Designing a minibinder against a Spirosoma DUF2846 domain-containing protein

This site on the DUF2846 domain-containing protein from Spirosoma posed a problem of mixed chemistry. Its strands presented phenylalanines among threonines, while the adjoining loops carried leucine, glutamine and charged side chains. A binder had to cover nonpolar surface without burying polar groups unpaired.

Target sequence: MATRNAVRSLRNLFVVSLAISALTSACKQSGSSEPEIDPREQYVGTYVGGYQSIIRFGGAELKPESGTISVGVSKGSNPKEIYIDVAANRPYKVTAELNGSNFTVIDRNKDQIFVQGTTFDGDYKATGVFDQNQIAIATTTESLQGGTLISRSESITGTKK

Starting binder: HMEFSDGLSKEEEREAAYAIASHLIAYRLLKAIDKGAKADDLEAELYKVLDIFFADFPQYPDLRKKLEKMHKKIIKEYREELEAQ

Co-folded model of the target and the binder:
Amino acid sequence: MATRNAVRSLRNLFVVSLAISALTSACKQSGSSEPEIDPREQYVGTYVGGYQSIIRFGGAELKPESGTISVGVSKGSNPKEIYIDVAANRPYKVTAELNGSNFTVIDRNKDQIFVQGTTFDGDYKATGVFDQNQIAIATTTESLQGGTLISRSESITGTKK
Amino acid sequence: HMEFSDGLSKEEEREAAYAIASHLIAYRLLKAIDKGAKADDLEAELYKVLDIFFADFPQYPDLRKKLEKMHKKIIKEYREELEAQ
Repeated sequence: MATRNAVRSLRNLFVVSLAISALTSACKQSGSSEPEIDPREQYVGTYVGGYQSIIRFGGAELKPESGTISVGVSKGSNPKEIYIDVAANRPYKVTAELNGSNFTVIDRNKDQIFVQGTTFDGDYKATGVFDQNQIAIATTTESLQGGTLISRSESITGTKK
Repeated sequence: HMEFSDGLSKEEEREAAYAIASHLIAYRLLKAIDKGAKADDLEAELYKVLDIFFADFPQYPDLRKKLEKMHKKIIKEYREELEAQ
């Protein structure tokens, strides 16, 4: 196959990745006290609050999006798992593994970042915590494209109804 | 509608817009090439990206012109390389 100078020129236009900033509050804790009561029961319910979503394209941060959000928490089929139903413009449901008051999403690893009509496939992670009647969830989606990191960070908070 | 976070100077905004537009163009053209696109397909993709991006940054028509010129030259080279095969 002939060498493609145009392909090299396009590759040379990719800019090197910039510093990455990710917020995680995941905490892994082996607290296997014997629960006579299902420890998930205290967290079940509907939480109402807000979200903020920020896209970073390399070193450039786009204007945050924010709005209201509803999050439903129910018991999963496995004893250490909960279902989290996020009722946003694009509703979705995930399964999280609960460890004390902390949880980690275990069944969603991919998501998309939309920038100016272009979709970037990325790696998804999400963790959260319950605090009394409140929930906080932090998500990240990261796409490394030609040395440039494109990311979306999402913060969700809610209070139990 | 794409905007940057507050706090950027006009020059910082301009530099960020140029960098992002350049990446979007290169990304989409390279993906099209991987799928067997011909030069005319690449030109169509270029203008699609330029139109979408600079609708949000009409204050930088010079950046649009610079990116257009740069990538049309690259597409012309691509056409010539394919024809030489």

All structures and outcomes here were predicted by a model rather than measured, and real binding may differ.

Initially, the binder's N-terminal loop ran along target residues A60 to K63, helix 1 crossed target F57, T118 and F120, and helix 2 met target Q116. Helices 1 and 3 also touched the target's N-terminal segment. Each variant was compared with the parent sequence, the best design up to that point.

1. E15R reversed the charge at a helix 1 position that had no lasting target contact. Predicted binding was essentially unchanged, and the parent sequence stayed. The arginine found no partner either, suggesting that charge mattered little here.

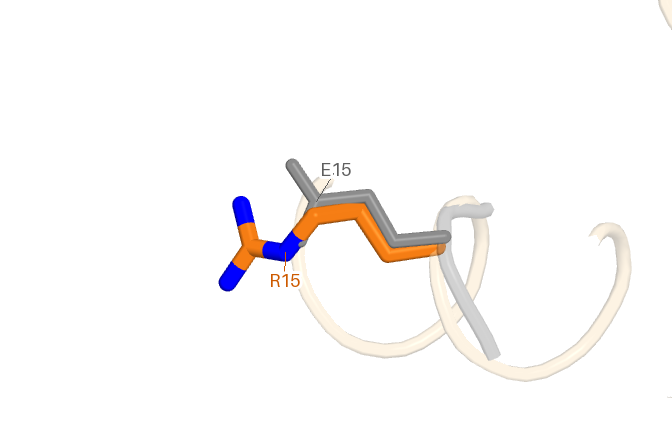
E15R, with no target residue near enough to draw; close-ups show old side chains in gray, new ones in orange and target residues in blue. Only one of the repeated predictions is pictured each time, with dashes for its possible hydrogen bonds; the text goes by what most predictions agree on, which may be fewer bonds.

2. I20M/A26Y altered helix 1, where I20 lay against target F57 and A26 against target F14. The variant ranked about level and was not kept. M20 reached target L62 as well as F57, but Y26 had no stable partner. Binder L24 lost its contact with target Q116, and hydrogen bonds to target G117 and Q116 disappeared, so gains and losses may have cancelled.

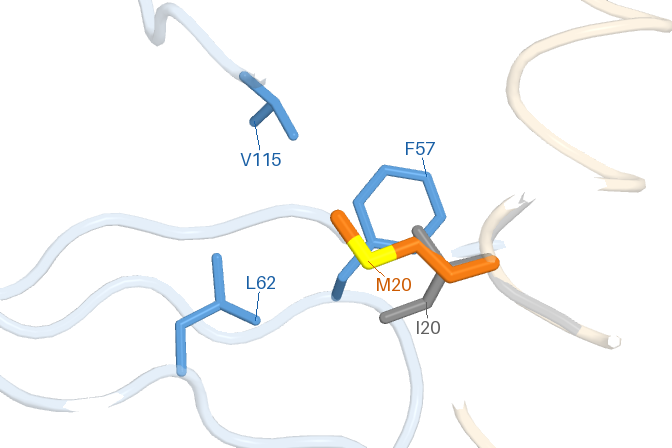
I20M with target F57, L62 and V115, the old binder overlaid on the new pose.

3. S22D/I74Q changed S22 in helix 1, which grazed target L13, and I74 in helix 3, which rested on target A6, S9 and L10. This variant was a better predicted binder and became the parent sequence. Neither new residue held a target contact, the binder shifted, and its L24 left target Q116. Polar replacements may have favored a placement less reliant on the target's N-terminal segment, but neither mutation was tested alone.

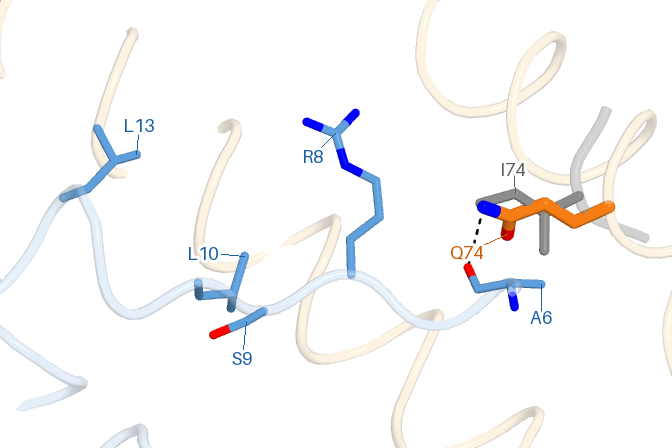
I74Q with target A6, R8, S9, L10 and L13.

4. M2Q replaced a binder loop methionine that nestled against target L62 and Q116. Predicted binding was much weaker, so methionine stayed. Q2 touched the same residues, and binder L24 regained target Q116, leaving no lost contact to explain the drop. Possibly a polar amide was a poor substitute for a thioether beside the target's leucine.

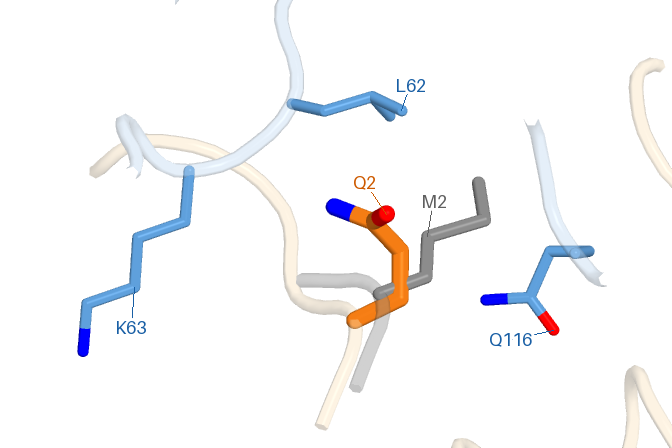
M2Q with target L62, K63 and Q116, the old binder overlaid on the new pose.

5. L30F enlarged a helix 1 leucine that by now had no consistent target contact. It performed comparably in silico and was set aside. Although the binder moved, the ring remained unengaged, so the added bulk apparently contributed little.

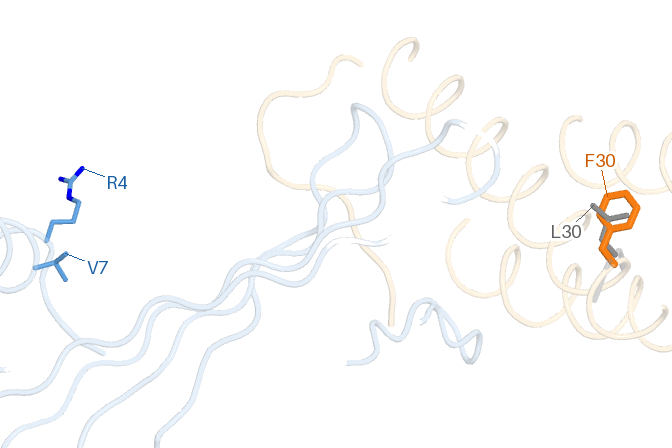
L30F with target R4 and V7.

6. M70W put tryptophan in helix 3, where methionine no longer held its initial contact with target L13. The mutation was computed to be neutral and was not adopted. W70 found no regular partner, and a new contact between binder L24 and target V115 brought no evident benefit.

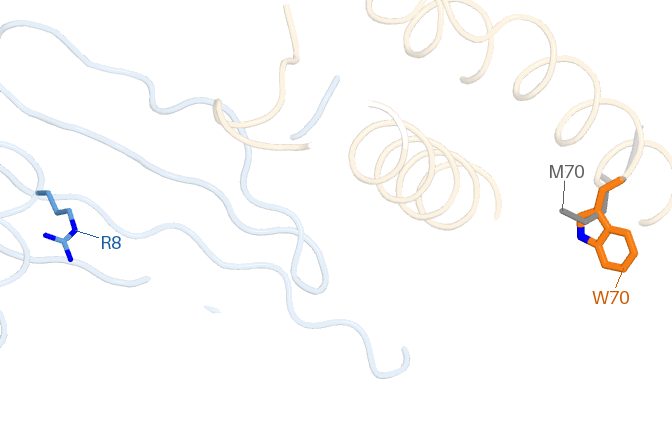
M70W with target R8.

7. A19T/L24F changed two helix 1 residues: A19 had no persistent contact, whereas L24 sat against target F57, T118 and F120. The pair ranked far lower and was discarded. The model could not place this binder reliably, so its contacts were unknown. Phenylalanine may have been too bulky for the leucine's space, though threonine, a poorer helix former than alanine, could also have contributed.

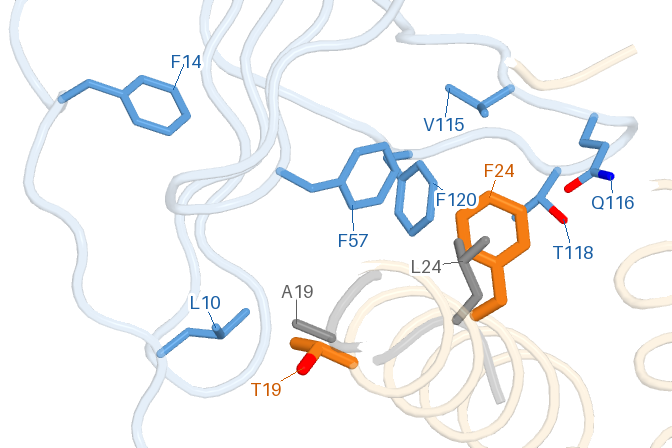
A19T/L24F with target residues including F57, Q116, T118 and F120.

8. D22G/L30Q replaced two helix 1 residues without stable target partners. The ranking hardly moved, and the parent sequence was retained. Neither replacement engaged the target. The apparent dispensability of D22 hinted that I74Q had mattered more in variant 3.

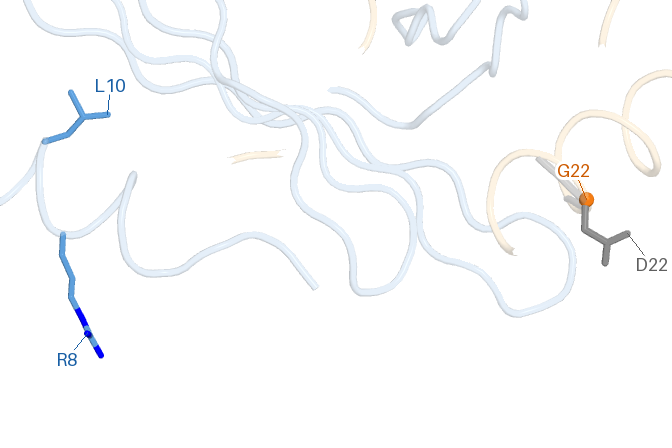
D22G with target R8 and L10.

9. D56N/Q74L neutralized a helix 2 aspartate that hydrogen-bonded to target Q116 and made the unengaged helix 3 position 74 nonpolar again. The variant underperformed badly in silico and was dropped. N56 kept the hydrogen bond, L74 had no lasting contact, and the binder shifted, its L24 regaining target Q116. The contacts did not explain the loss. Leucine may have undone the benefit of variant 3, but D56N could not be excluded.

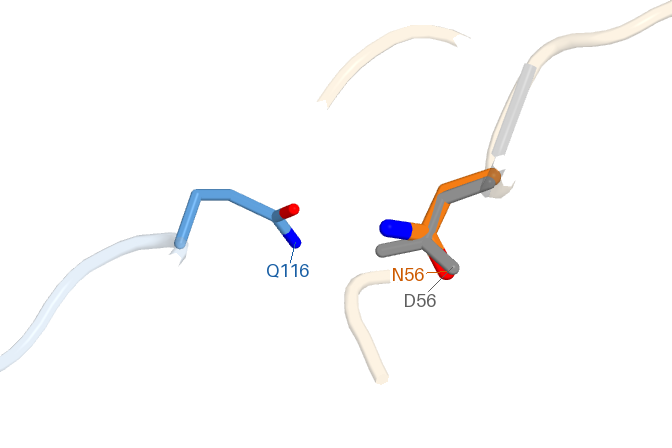
D56N with target Q116, the old binder overlaid on the new pose.

10. A19R introduced a long, charged side chain in helix 1, where alanine had no regular target partner. Predicted binding stayed about the same, and alanine was retained. Arginine also made no sustained contact, suggesting that this position had room to spare.

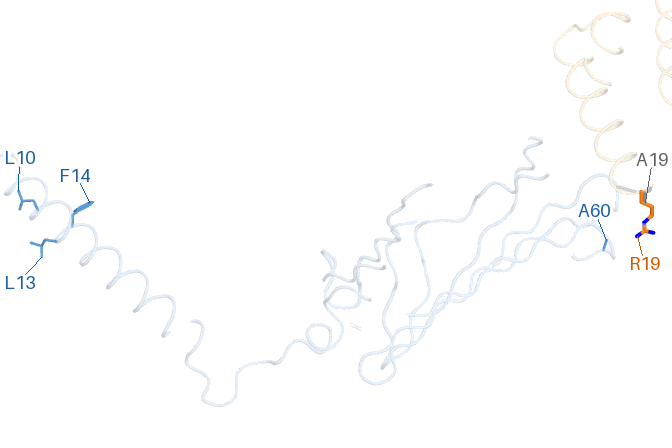
A19R with target L10, L13, F14 and A60.

11. S5M/I52M changed the binder's N-terminal loop and helix 2. S5 lay against target E61, hydrogen-bonding to it and to the backbone of target L62, while I52 touched target Q116. The result was a poorer predicted binder and was not kept. In a shifted pose, M5 preserved packing and backbone pairing with E61 but lost serine's other hydrogen bonds, and M52 still touched Q116. The missing hydroxyl was a plausible cause, though not an isolated one.

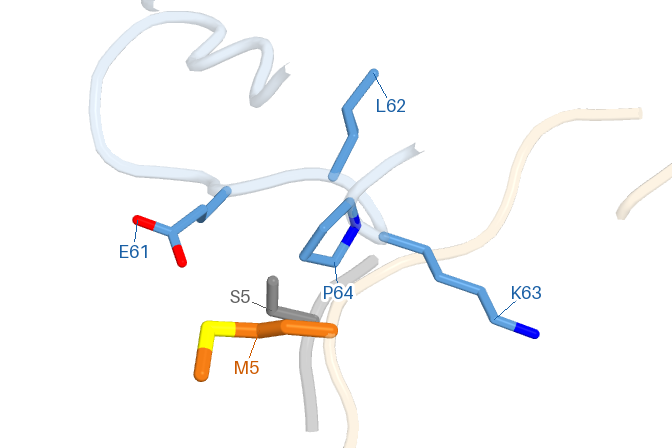
S5M with target E61, L62, K63 and P64.

12. R28T shortened a helix 1 arginine that lay along target T118 and hydrogen-bonded to it. This was computed to be strongly unfavorable, and arginine stayed. Threonine only brushed T118, probably because its hydroxyl could not span the gap.

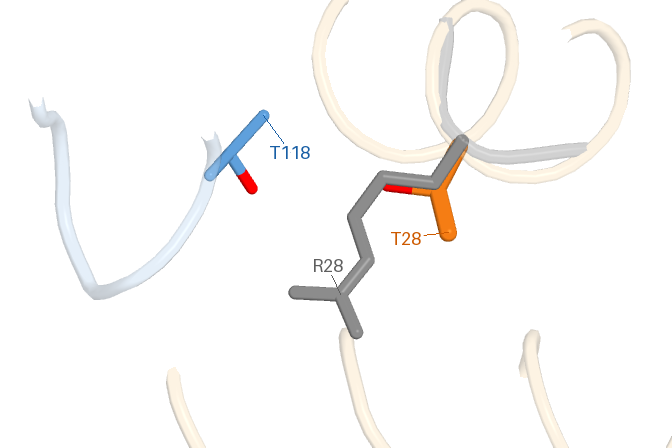
R28T with target T118, the old binder overlaid on the new pose.

13. I33W/Y78Q altered residues in helices 1 and 3 whose initial contacts, with target V7 and A6 respectively, had lapsed. The variant ranked alongside the parent sequence and did not replace it. Neither new side chain settled against the target, consistent with both lying outside the interface.

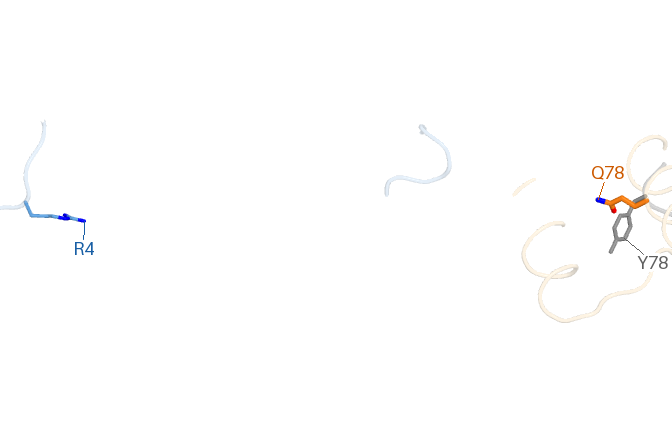
Y78Q with target R4.

14. H23F replaced a helix 1 histidine lodged among target F57, F120, Q145 and T148. It outperformed the parent sequence in silico and was carried forward. F23 kept the same neighbors, and binder L24 regained target Q116. A nonpolar ring probably suited the target's phenylalanines better than imidazole, whose nitrogens are costly to withdraw from water.

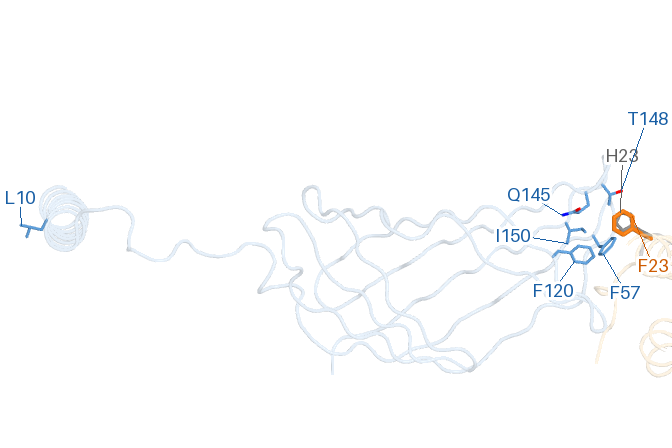
H23F with target L10, F57, F120, Q145, T148 and I150.

15. F53N/F57M removed two binder rings: F53 in helix 2 leaned on target Q116, and the binder's own F57, in a loop, skimmed it. Predicted binding was far weaker, and both phenylalanines were retained. N53 scarcely reached Q116, M57 had no stable contact, and binder D56 lost its hydrogen bond to Q116, although the shifted pose brought binder I52 onto target G117. One or both rings may have supported the surface that cradled Q116.

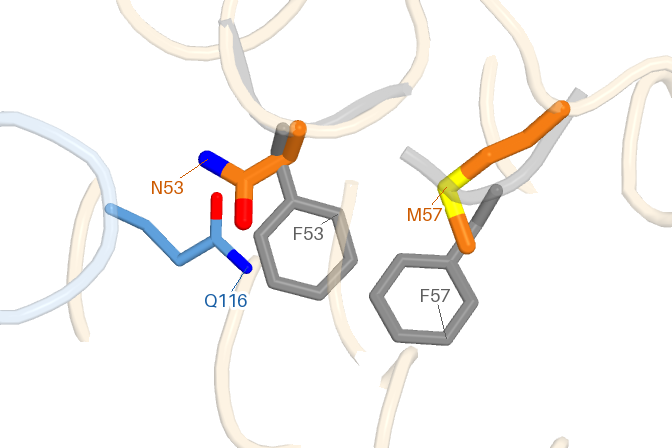
Binder F53N/F57M with target Q116, the old binder overlaid on the new pose.

16. R28V replaced the helix 1 arginine, which in this parent sequence rested on target T118 and hydrogen-bonded to both T118 and the backbone of target G117. The variant ranked much lower and was rejected. Valine made only glancing contact with T118. Short polar and nonpolar side chains had thus fared alike, suggesting a need for arginine's ability to donate hydrogen bonds at long reach.

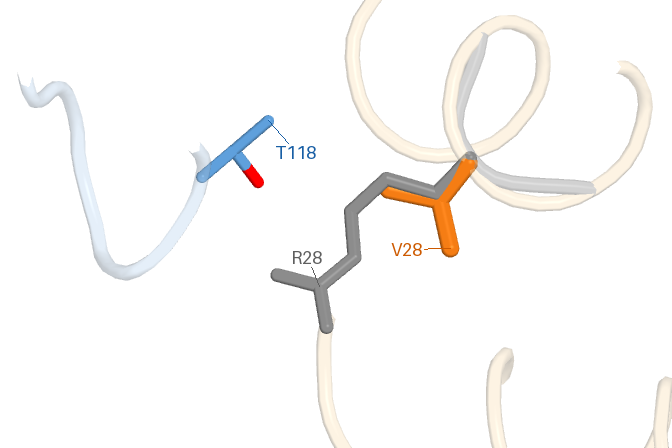
R28V with target T118, the old binder overlaid on the new pose.

17. D56S shortened the helix 2 aspartate that hydrogen-bonded to target Q116. It was an equivalent predicted binder, so the parent sequence stood. Serine maintained the bond, although binder L24 lost contact with Q116. A negative charge therefore seemed unnecessary, making charge loss an unlikely explanation for variant 9.

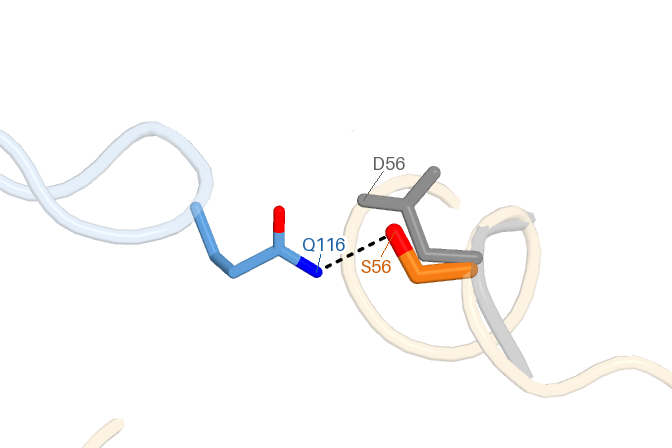
D56S with target Q116, the old binder overlaid on the new pose.

The best design overall was variant 14, carrying S22D/H23F/I74Q. It ranked higher than the starting binder, and its interface was predicted with confidence.

Final sequence: HMEFSDGLSKEEEREAAYAIADFLIAYRLLKAIDKGAKADDLEAELYKVLDIFFADFPQYPDLRKKLEKMHKKQIKEYREELEAQ

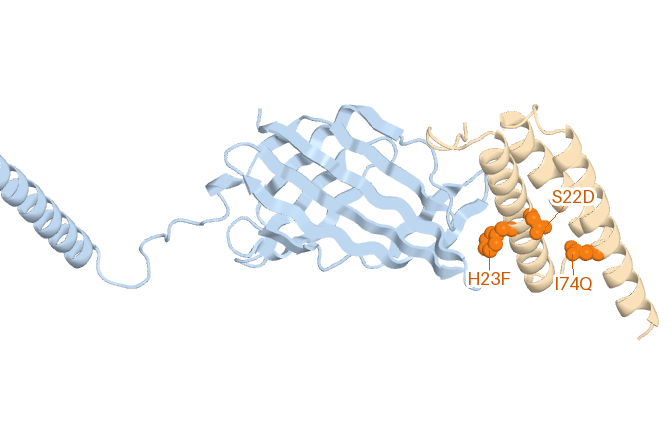
The final complex, with the target in pale blue, the binder in pale orange and the side chains of S22D/H23F/I74Q as orange spheres.

The predictions favored a nonpolar helix 1 face over target F57 and F120, built from binder I20, F23, L24 and Y27, with phenylalanine preferred to histidine at 23. Beside it, they favored arginine at 28, long enough to hydrogen-bond to target T118 and G117. In the binder's loop, methionine was preferred to glutamine at 2, E3 formed a salt bridge with target K63, F4 covered target A60 and L62, and S5 supplied a small hydrogen-bonding side chain. Binder I52 and F53 flanked target Q116, with either aspartate or serine at 56 as its polar partner.

The clearest things to avoid in the modelled binder were short side chains at 28 and glutamine at 2. Paired mutations argued more tentatively against enlarging L24, removing the S5 hydroxyl, losing the rings at 53 and 57, or making 74 nonpolar again. Adding bulk or charge at unengaged binder positions such as 19, 30, 33 and 70 offered no predicted gain.